# Mutations in a minibinder against a thioredoxin family protein

The target was a thioredoxin family protein from a Lentisphaerota bacterium: MKNIIWALLALFCVFIAHDSNAADKKAVLKKQKIEQNKSVKWHSDLNSALKEAQATQRQILLLATGSDWCPPCMNLEKKVLSHKDFAKLANENLVLLKADFPRRRAQSESEKSAAQEIVKKYSVEGFPTVYLLTPDGKVLDKKVGFGGKSDPESYLKRFKGFKKK

The starting design was an 89-residue minibinder: EEELTEEEKKEMKELMEEIFKNLGFPGPDNPLDEEKMKELAKLVKKSPKEFKKMWKEAAKEAAKSPKFTEDSRENLQDYKDYFLEEAEQ

Predicted complex (target, then binder):
């Protein structure tokens, strides 16, 4: 009787400690994954995007946009770019670069100049335009406009040369 | 849905021409006039039927341009859907 009670209490303490450690580790990993998926970084400068792309051997997704006035731009943001599945795919496979031309927010001269340089370099004529680039900035494919019916994975798969790791 | 007056129909046509003048690709050198787009949205809400009719005719004319591409078609469809979705709200 006494030895069985002691053995059950020891097993219970080990079980509680094991579950607590596993739960803590699982919660930390889940929190890290959530933060990674929400913490999508958009470069505004081409050179900074190229440096990261070359260091990580990742393709660049370049967005030319009017973020707060362009209807198809806002629809693309709402349905694809703000989606958690996009954030996951981007964090795993892409360096993101945005050339934004807003009308309803202040924009620094450096951001404005960087966006103008990108638009000139890639001969952007309309918004939204999305390019898939090699790590050294060569165009693999481009998509003009947004049809409004794609999920994030299907949207990315339409780009010729898209490499999902 | 209300019928548009002849003046409102003329206004709708002129406002739609703002979108079609660059085949639906406003950009850094040809930005979209925000005030005109708000005015168009009001007319579309008043008569989505007249908007669809006029849009179909404008798209047919745009397709005759040698500059018209499949990308033009898709981008113009996004503008059409945007205005119709706004009219439903």
């Amino acid at each position: 009787m006494k030895n069985i009670i002691w053995a059950l209490l020891a097993l219970f303490c080990v079980f509680i400690a094991h579950d607590s450690n596993a739960a803590d580790k699982k919660a930390v990993l889940k929190k890290q994954k959530i933060e990674q998926n929400k913490s999508v970084k958009w470069h505004s400068d081409l050179n900074s995007a190229l440096k990261e792309a070359q260091a990580t051997q990742r393709q660049i997704l370049l967005l030319a946009t009017g973020s707060d006035w362009c209807p198809p731009c806002m629809n693309l943001e709402k349905k694809v770019l703000s989606h958690k599945d996009f954030a996951k795919l981007a964090n795993e496979n892409l360096v993101l670069l945005k050339a934004d031309f807003p009308r309803r927010r202040a924009q620094s001269e450096s951001e404005k100049s960087a966006a103008q340089e990108i638009v000139k370099k890639y001969s952007v004529e309309g918004f939204p335009t999305v390019y898939l680039l090699t790590p050294d900035g060569k165009v693999l494919d481009k998509k003009v406009g947004f049809g409004g019916k794609s999920d994030p994975e299907s949207y990315l798969k339409r780009f010729k040369g898209f490499k999902k790791k | 849905e209300e019928e548009l007056t002849e003046e409102e129909k003329k206004e709708m046509k002129e406002l739609m021409e703002e979108i079609f003048k660059n085949l639906g690709f406003p950009g850094p050198d040809n930005p979209l006039d925000e005030e005109k787009m708000k005015e168009l949205a009001k007319l579309v809400k008043k008569s989505p039927k007249e908007f669809k009719k006029m849009w179909k005719e404008a798209a047919k004319e745009a397709a005759k341009s040698p500059k018209f591409t499949e990308d033009s078609r898709e981008n113009l469809q996004d503008y059409k859907d945007y205005f119709l979705e706004e009219a439903e709200q």

The target site centred on Trp69, Cys70, Pro71 and Pro72. Phe101, Arg103, Arg104 and Phe127 lay to one side, and Asn75, Lys78, Lys79 and the Val144–Gly148 segment to the other. The binder approached with the loop spanning its residues 25–32, the start of helix 2, and helix 4.

All structures and effects described here came from prediction and may not reflect real binding. Mutations were made in the binder, and each design was compared with its parent, the best design up to that point.

## Helix 4 and the target's prolines

Proline in place of Asn75, with arginine in place of Tyr82, was predicted to make a looser binder. In the parent, binder Asn75 had grazed target Pro72, Phe127 and Phe146, and Tyr82 had rested on target Pro71. The new design could not be placed reliably. Proline may have distorted helix 4, or arginine may have been a poor substitute for a ring against proline.

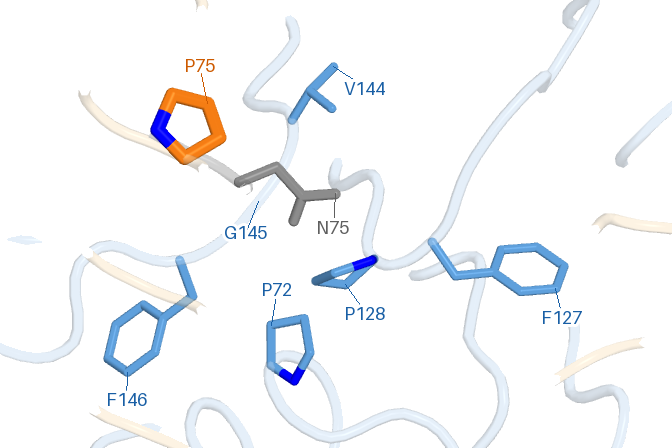
Proline (orange) in place of Asn75 (gray), overlaid on the parent's pose, with target Pro72, Phe127 and Phe146 in blue. In every panel, a dashed line is a polar contact in that particular model; the text counts only contacts that most of the models share.

Phenylalanine in place of Asp78 was a predicted setback. The aspartate had lain against target Pro72, and no dependable pose emerged without it. The ring was perhaps too bulky for this spot.

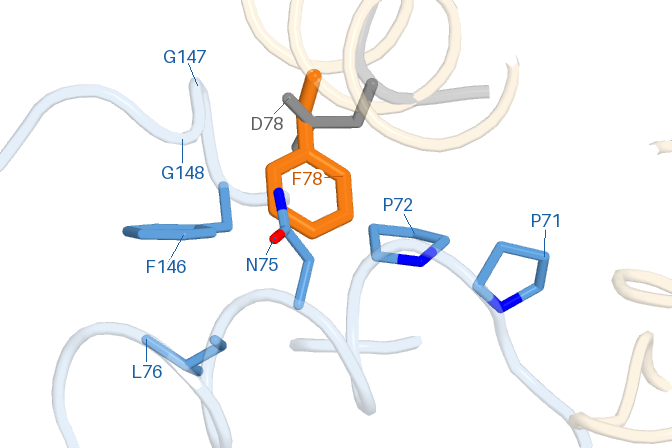
Phenylalanine in place of Asp78, overlaid on the parent's pose near target Pro72, Asn75 and Phe146.

Glutamate in place of both Pro26 and Asp78 loosened the modelled hold and left the pose uncertain. Pro26 had packed on target Trp69 and formed a backbone hydrogen bond with target Phe127. Either a more flexible, charged loop or a longer side chain beside target Pro72 could have been responsible.

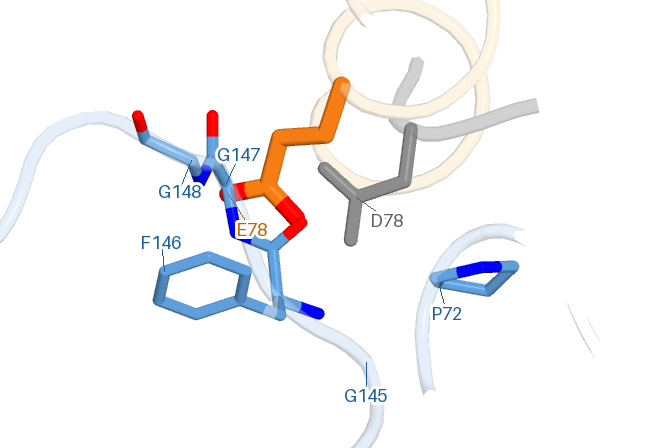
Glutamate in place of Asp78, overlaid on the parent's pose near target Pro72 and Gly145–Gly148.

With asparagine in place of Pro26 and leucine in place of Tyr82, the target was expected to find a looser partner. The complex was again poorly defined. Both mutations removed rings that had met target rings, Trp69 and Pro71 respectively, a pairing that buries nonpolar surface efficiently.

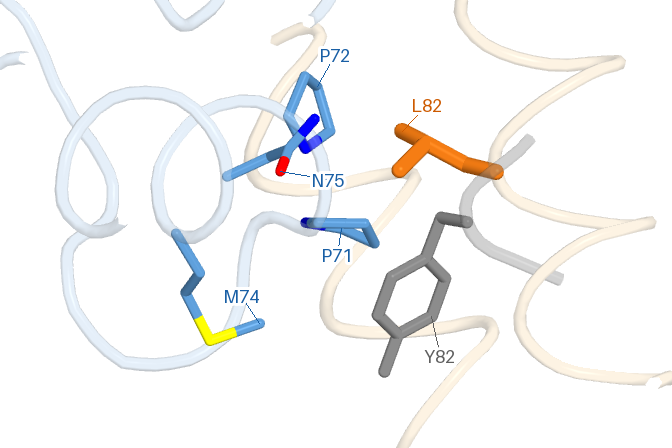
Leucine in place of Tyr82, overlaid on the parent's pose near target Pro71, Met74 and Asn75.

## The loop and its neighbouring helices

Glutamine in place of Pro28, with lysine in place of Glu34, was predicted to weaken binding, and the pose was unresolved. Pro28 had covered target Phe127, while Glu34 had formed a salt bridge with target Arg104. A lysine there would presumably repel the arginine, although its effect was not isolated.

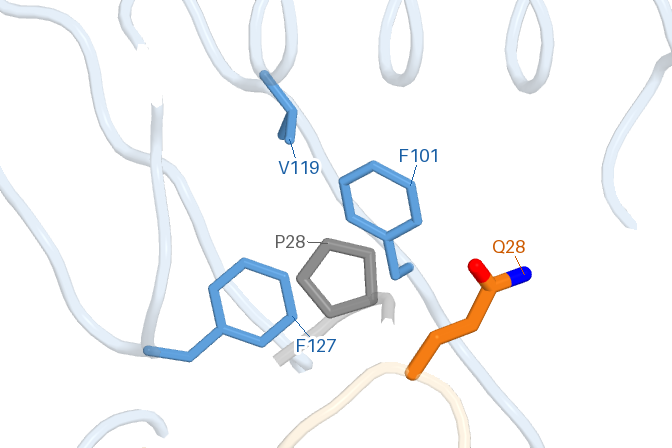
Glutamine in place of Pro28, overlaid on the parent's pose near target Phe101, Val119 and Phe127.

Asparagine in place of both Pro28 and Asp78 was computed to be a step backward. No reliable pose was obtained. Because asparagine is close to aspartate in size, the loss of proline against target Phe127 was a plausible cause, but the change in charge beside target Pro72 could also have mattered.

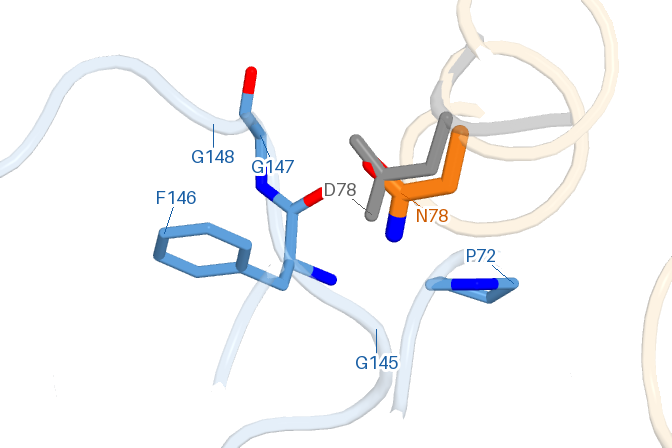
Asparagine in place of Asp78, overlaid on the parent's pose near target Pro72 and Gly145–Gly148.

Alanine in place of Gly27, with aspartate in place of Glu34, left the predicted grip looser and the placement doubtful. Gly27 had only brushed target Glu125–Phe127. Alanine may have strained the loop, or the shorter acid may have fallen short of target Arg104.

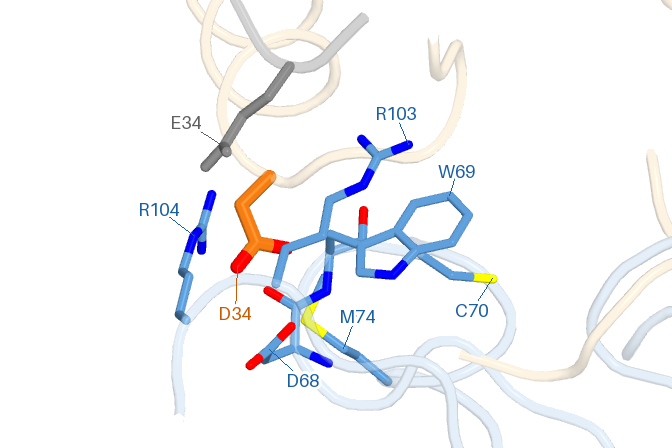
Aspartate in place of Glu34, overlaid on the parent's pose near target Trp69, Arg103 and Arg104.

Methionine in place of Leu32, with glycine in place of Asp78, was expected to give the target a tighter partner. Met32 kept the leucine's packing on target Trp69 and backbone hydrogen bond to target Arg103. Gly78 gave up packing on target Pro72, but its backbone hydrogen-bonded to target Asn75. Binder Pro28, Tyr82 and Glu85 newly reached target Phe101, Met74 and Lys78, respectively. Removing the side chain may have let helix 4 settle closer, though neither mutation was tested alone. Both were carried forward.

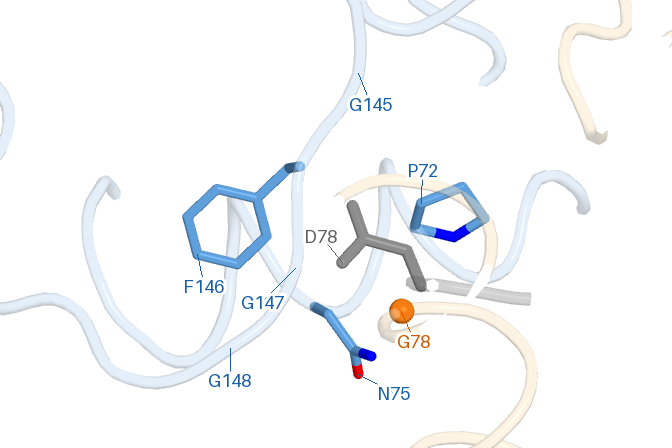
Glycine in place of Asp78, with target Pro72, Asn75 and Gly145–Gly148.

## Helix 4 along the Val144–Gly148 segment

Arginine in place of binder Asn75 made for a looser binder in the prediction. The asparagine had packed on target Pro72 and Gly145 and hydrogen-bonded to the backbone of target Phe146, whereas arginine lay on target Val144. Despite gains elsewhere, binder Pro26 and Met32 lost target Trp69. The long side chain probably could not fit where the compact amide had, and so shifted the binder.

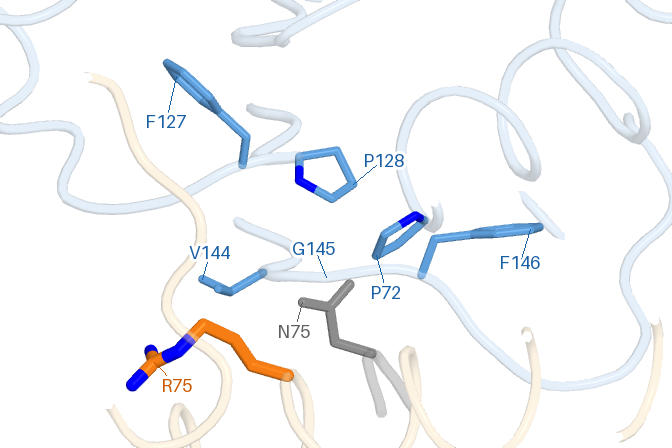
Arginine in place of Asn75, with target Pro72, Val144, Gly145 and Phe146.

Alanine in place of Asp71 was a predicted improvement. Both residues packed on target Val144, but a methyl group probably suited that nonpolar surface better than a carboxylate. Binder Phe25, Met37 and Glu74 gained packing on target Gly126, Pro71 and Gly145, respectively, while Pro26 lost its backbone bond to target Phe127 and Met32 left target Trp69. The alanine was retained.

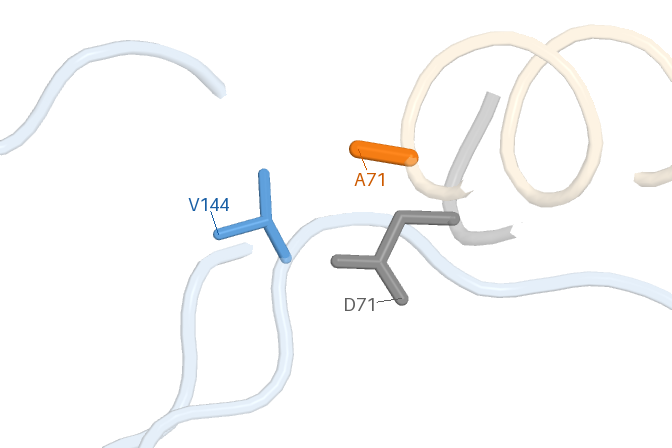
Alanine in place of Asp71, with target Val144.

Aspartate in place of Glu74, with histidine in place of Tyr79, tightened the modelled hold. Asp74 kept the packing on target Phe146 and the backbone-to-backbone bond with target Gly147, but lost the glutamate's contact with target Gly145 and side-chain bond to Gly147. His79 covered target Pro71 and Pro72 as tyrosine had. These contacts did not explain the gain. Both mutations entered the parent.

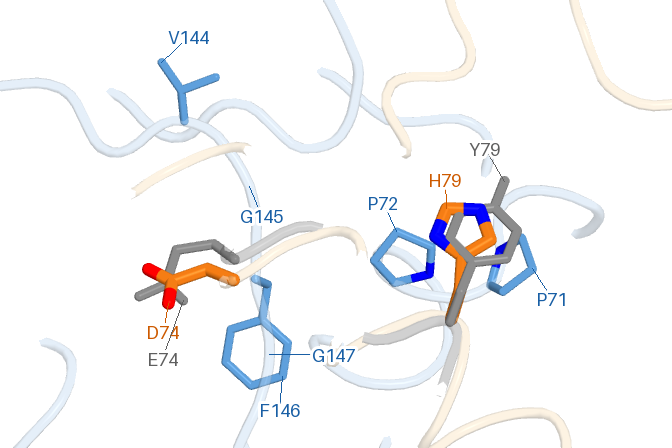
Aspartate in place of Glu74 and histidine in place of Tyr79, with target Pro71, Pro72, Phe146 and Gly147.

## The edges of the interface and beyond

With glutamine in place of Met32 and tyrosine in place of His79, the target was predicted to find a looser partner. Gln32 kept the backbone bond to target Arg103 and added packing on target Trp69, and Tyr79 covered the same prolines as histidine. The contacts offered no clear cause. Histidine had been on the favoured side of both comparisons with tyrosine, but never as the only difference.

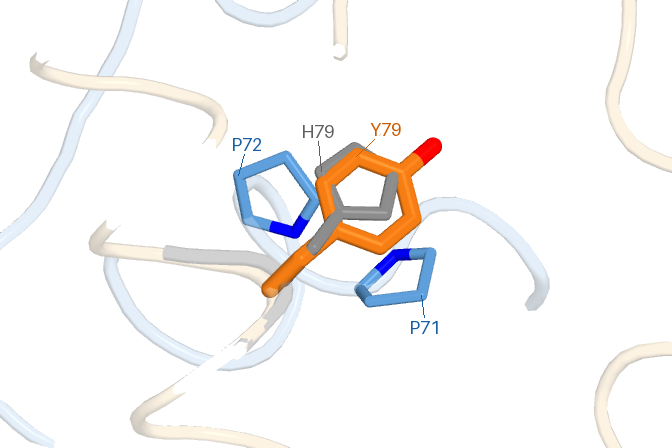
Tyrosine in place of His79, with target Pro71 and Pro72.

Methionine in place of Glu85 was expected to make a weaker binder. The glutamate had formed salt bridges with target Lys78 and Lys79, whereas methionine merely packed on Lys78. Nonpolar contact apparently did not compensate for the lost charge pairing.

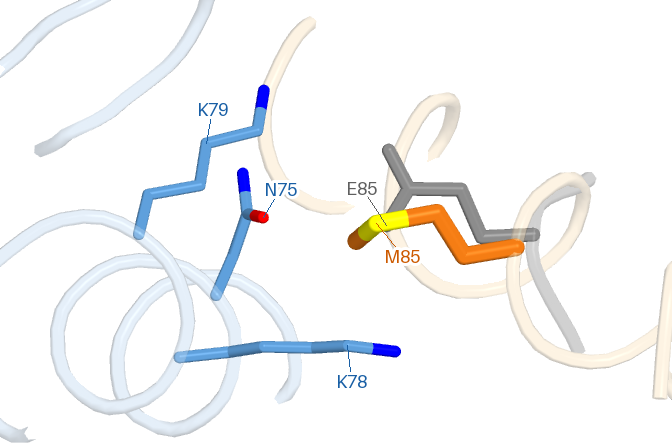
Methionine in place of Glu85, with target Asn75, Lys78 and Lys79.

Leucine in place of Phe25 was computed to be an improvement. The phenylalanine had packed on target Val144 and Gly145, while leucine only skimmed Val144. However, Met32 now packed on target Trp69 and Pro71, and Tyr82 on target Asn75, although Met37 left target Pro71 and Glu85 lost its bridge to target Lys78. The smaller side chain may have allowed the loop to seat better. This design became the parent.

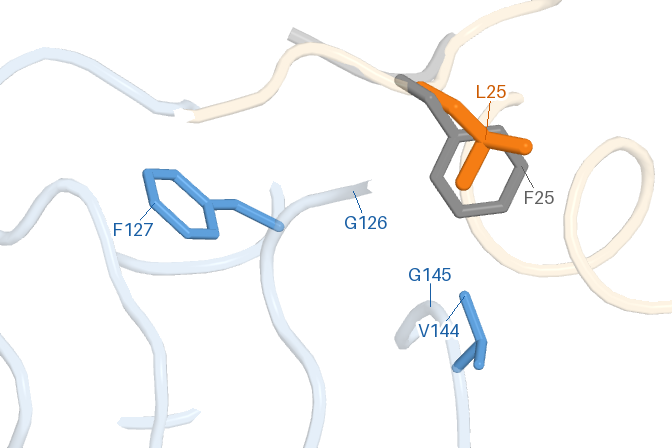
Leucine in place of Phe25, with target Gly126, Phe127, Val144 and Gly145.

Phenylalanine in place of Gly78, with asparagine in place of Asp81, left the predicted hold far looser. The ring pressed on target Pro71, Pro72 and Asn75, where glycine had made little contact, and Asn81 lost the aspartate's hydrogen bond to the backbone of target Gly148. Met32 came away from target Trp69 and Pro71, and binder Asn75 lost its bond to the backbone of target Phe127. The ring may have wedged the partners apart, consistent with its earlier result alone, though Asn81 could have contributed.

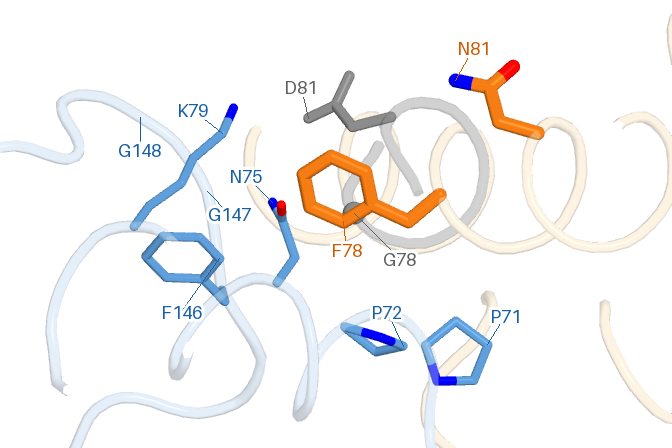
Phenylalanine in place of Gly78 and asparagine in place of Asp81, with target Pro71, Pro72, Asn75 and Gly148.

Isoleucine in place of Ala41 was expected to give the target a looser partner. Neither residue, in helix 2, made lasting contact with the target. Binder Asp74 and Glu85 regained target Phe146 and Lys78, but Met32 lost target Pro71 and Tyr82 lost target Asn75. The effect was presumably indirect, through the binder's own packing.

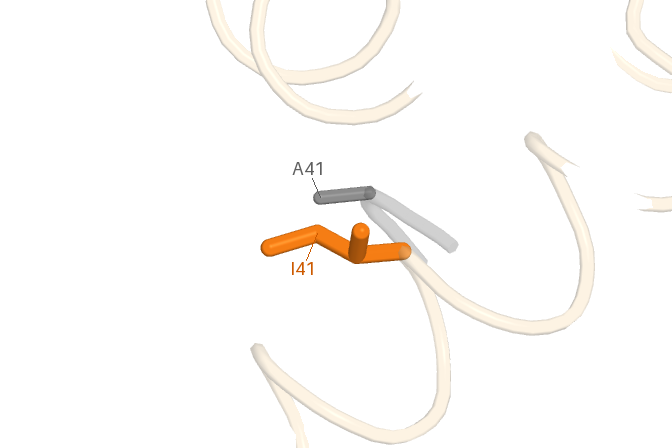
Isoleucine in place of Ala41, with no target residue near enough to be drawn.

Glutamate in place of Lys13, with lysine in place of Glu57, was predicted to leave the binder about as tight as its parent. These positions, in helices 1 and 3, had no steady contact with the target before or after. Gly78 regained its backbone bond to target Asn75, but the parent was kept.

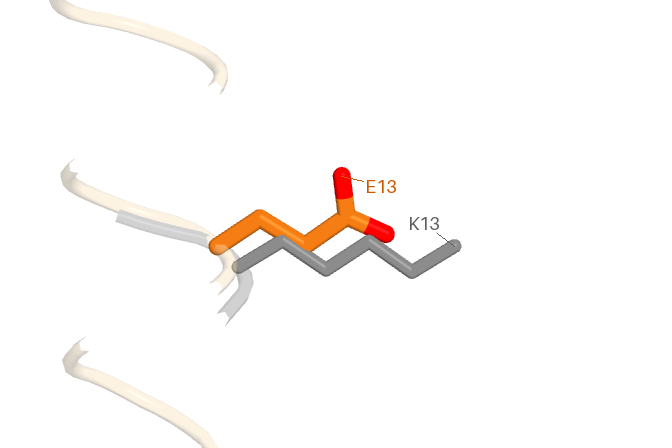
Glutamate in place of Lys13, with no target residue near enough to be drawn.

## The interface as a whole

The best design carried Leu25, Met32, Ala71, Asp74, Gly78 and His79. It was predicted to bind far better than the starting design, with a confidently modelled interface.

Its sequence was: EEELTEEEKKEMKELMEEIFKNLGLPGPDNPMDEEKMKELAKLVKKSPKEFKKMWKEAAKEAAKSPKFTEASRDNLQGHKDYFLEEAEQ

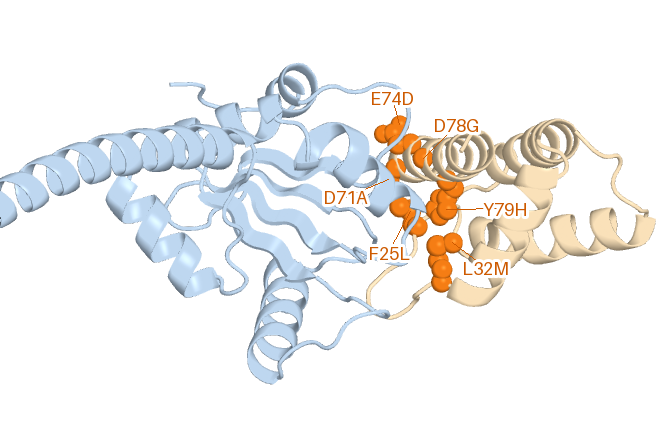
The final complex, with the target in pale blue, the binder in pale orange and the mutated side chains as orange spheres.

The predictions favoured a proline-rich binder loop, with Pro26, Pro28 and Pro31 on the target's aromatic patch of Trp69, Phe101 and Phe127, and Met32 spanning target Trp69 and Pro71. Leucine was preferred to phenylalanine at binder position 25. In helix 4, the rings of His79, Tyr82 and Phe83 gathered around target Pro71, with a small nonpolar residue at 71 facing target Val144 and glycine at 78. Binder Asn75 and Asp81 supplied short polar side chains that bonded to the target backbone. At the edges, Glu34 and Glu85 paired with target Arg104 and Lys79, although binder Lys38 remained a like charge near Arg104.

The predictions argued against bulk at binder positions 41 and 78, arginine at 75 and loss of the acid at 85. Replacing Pro26, Pro28, Glu34 or Tyr82 also appeared unfavourable, though these were only ever changed alongside another mutation.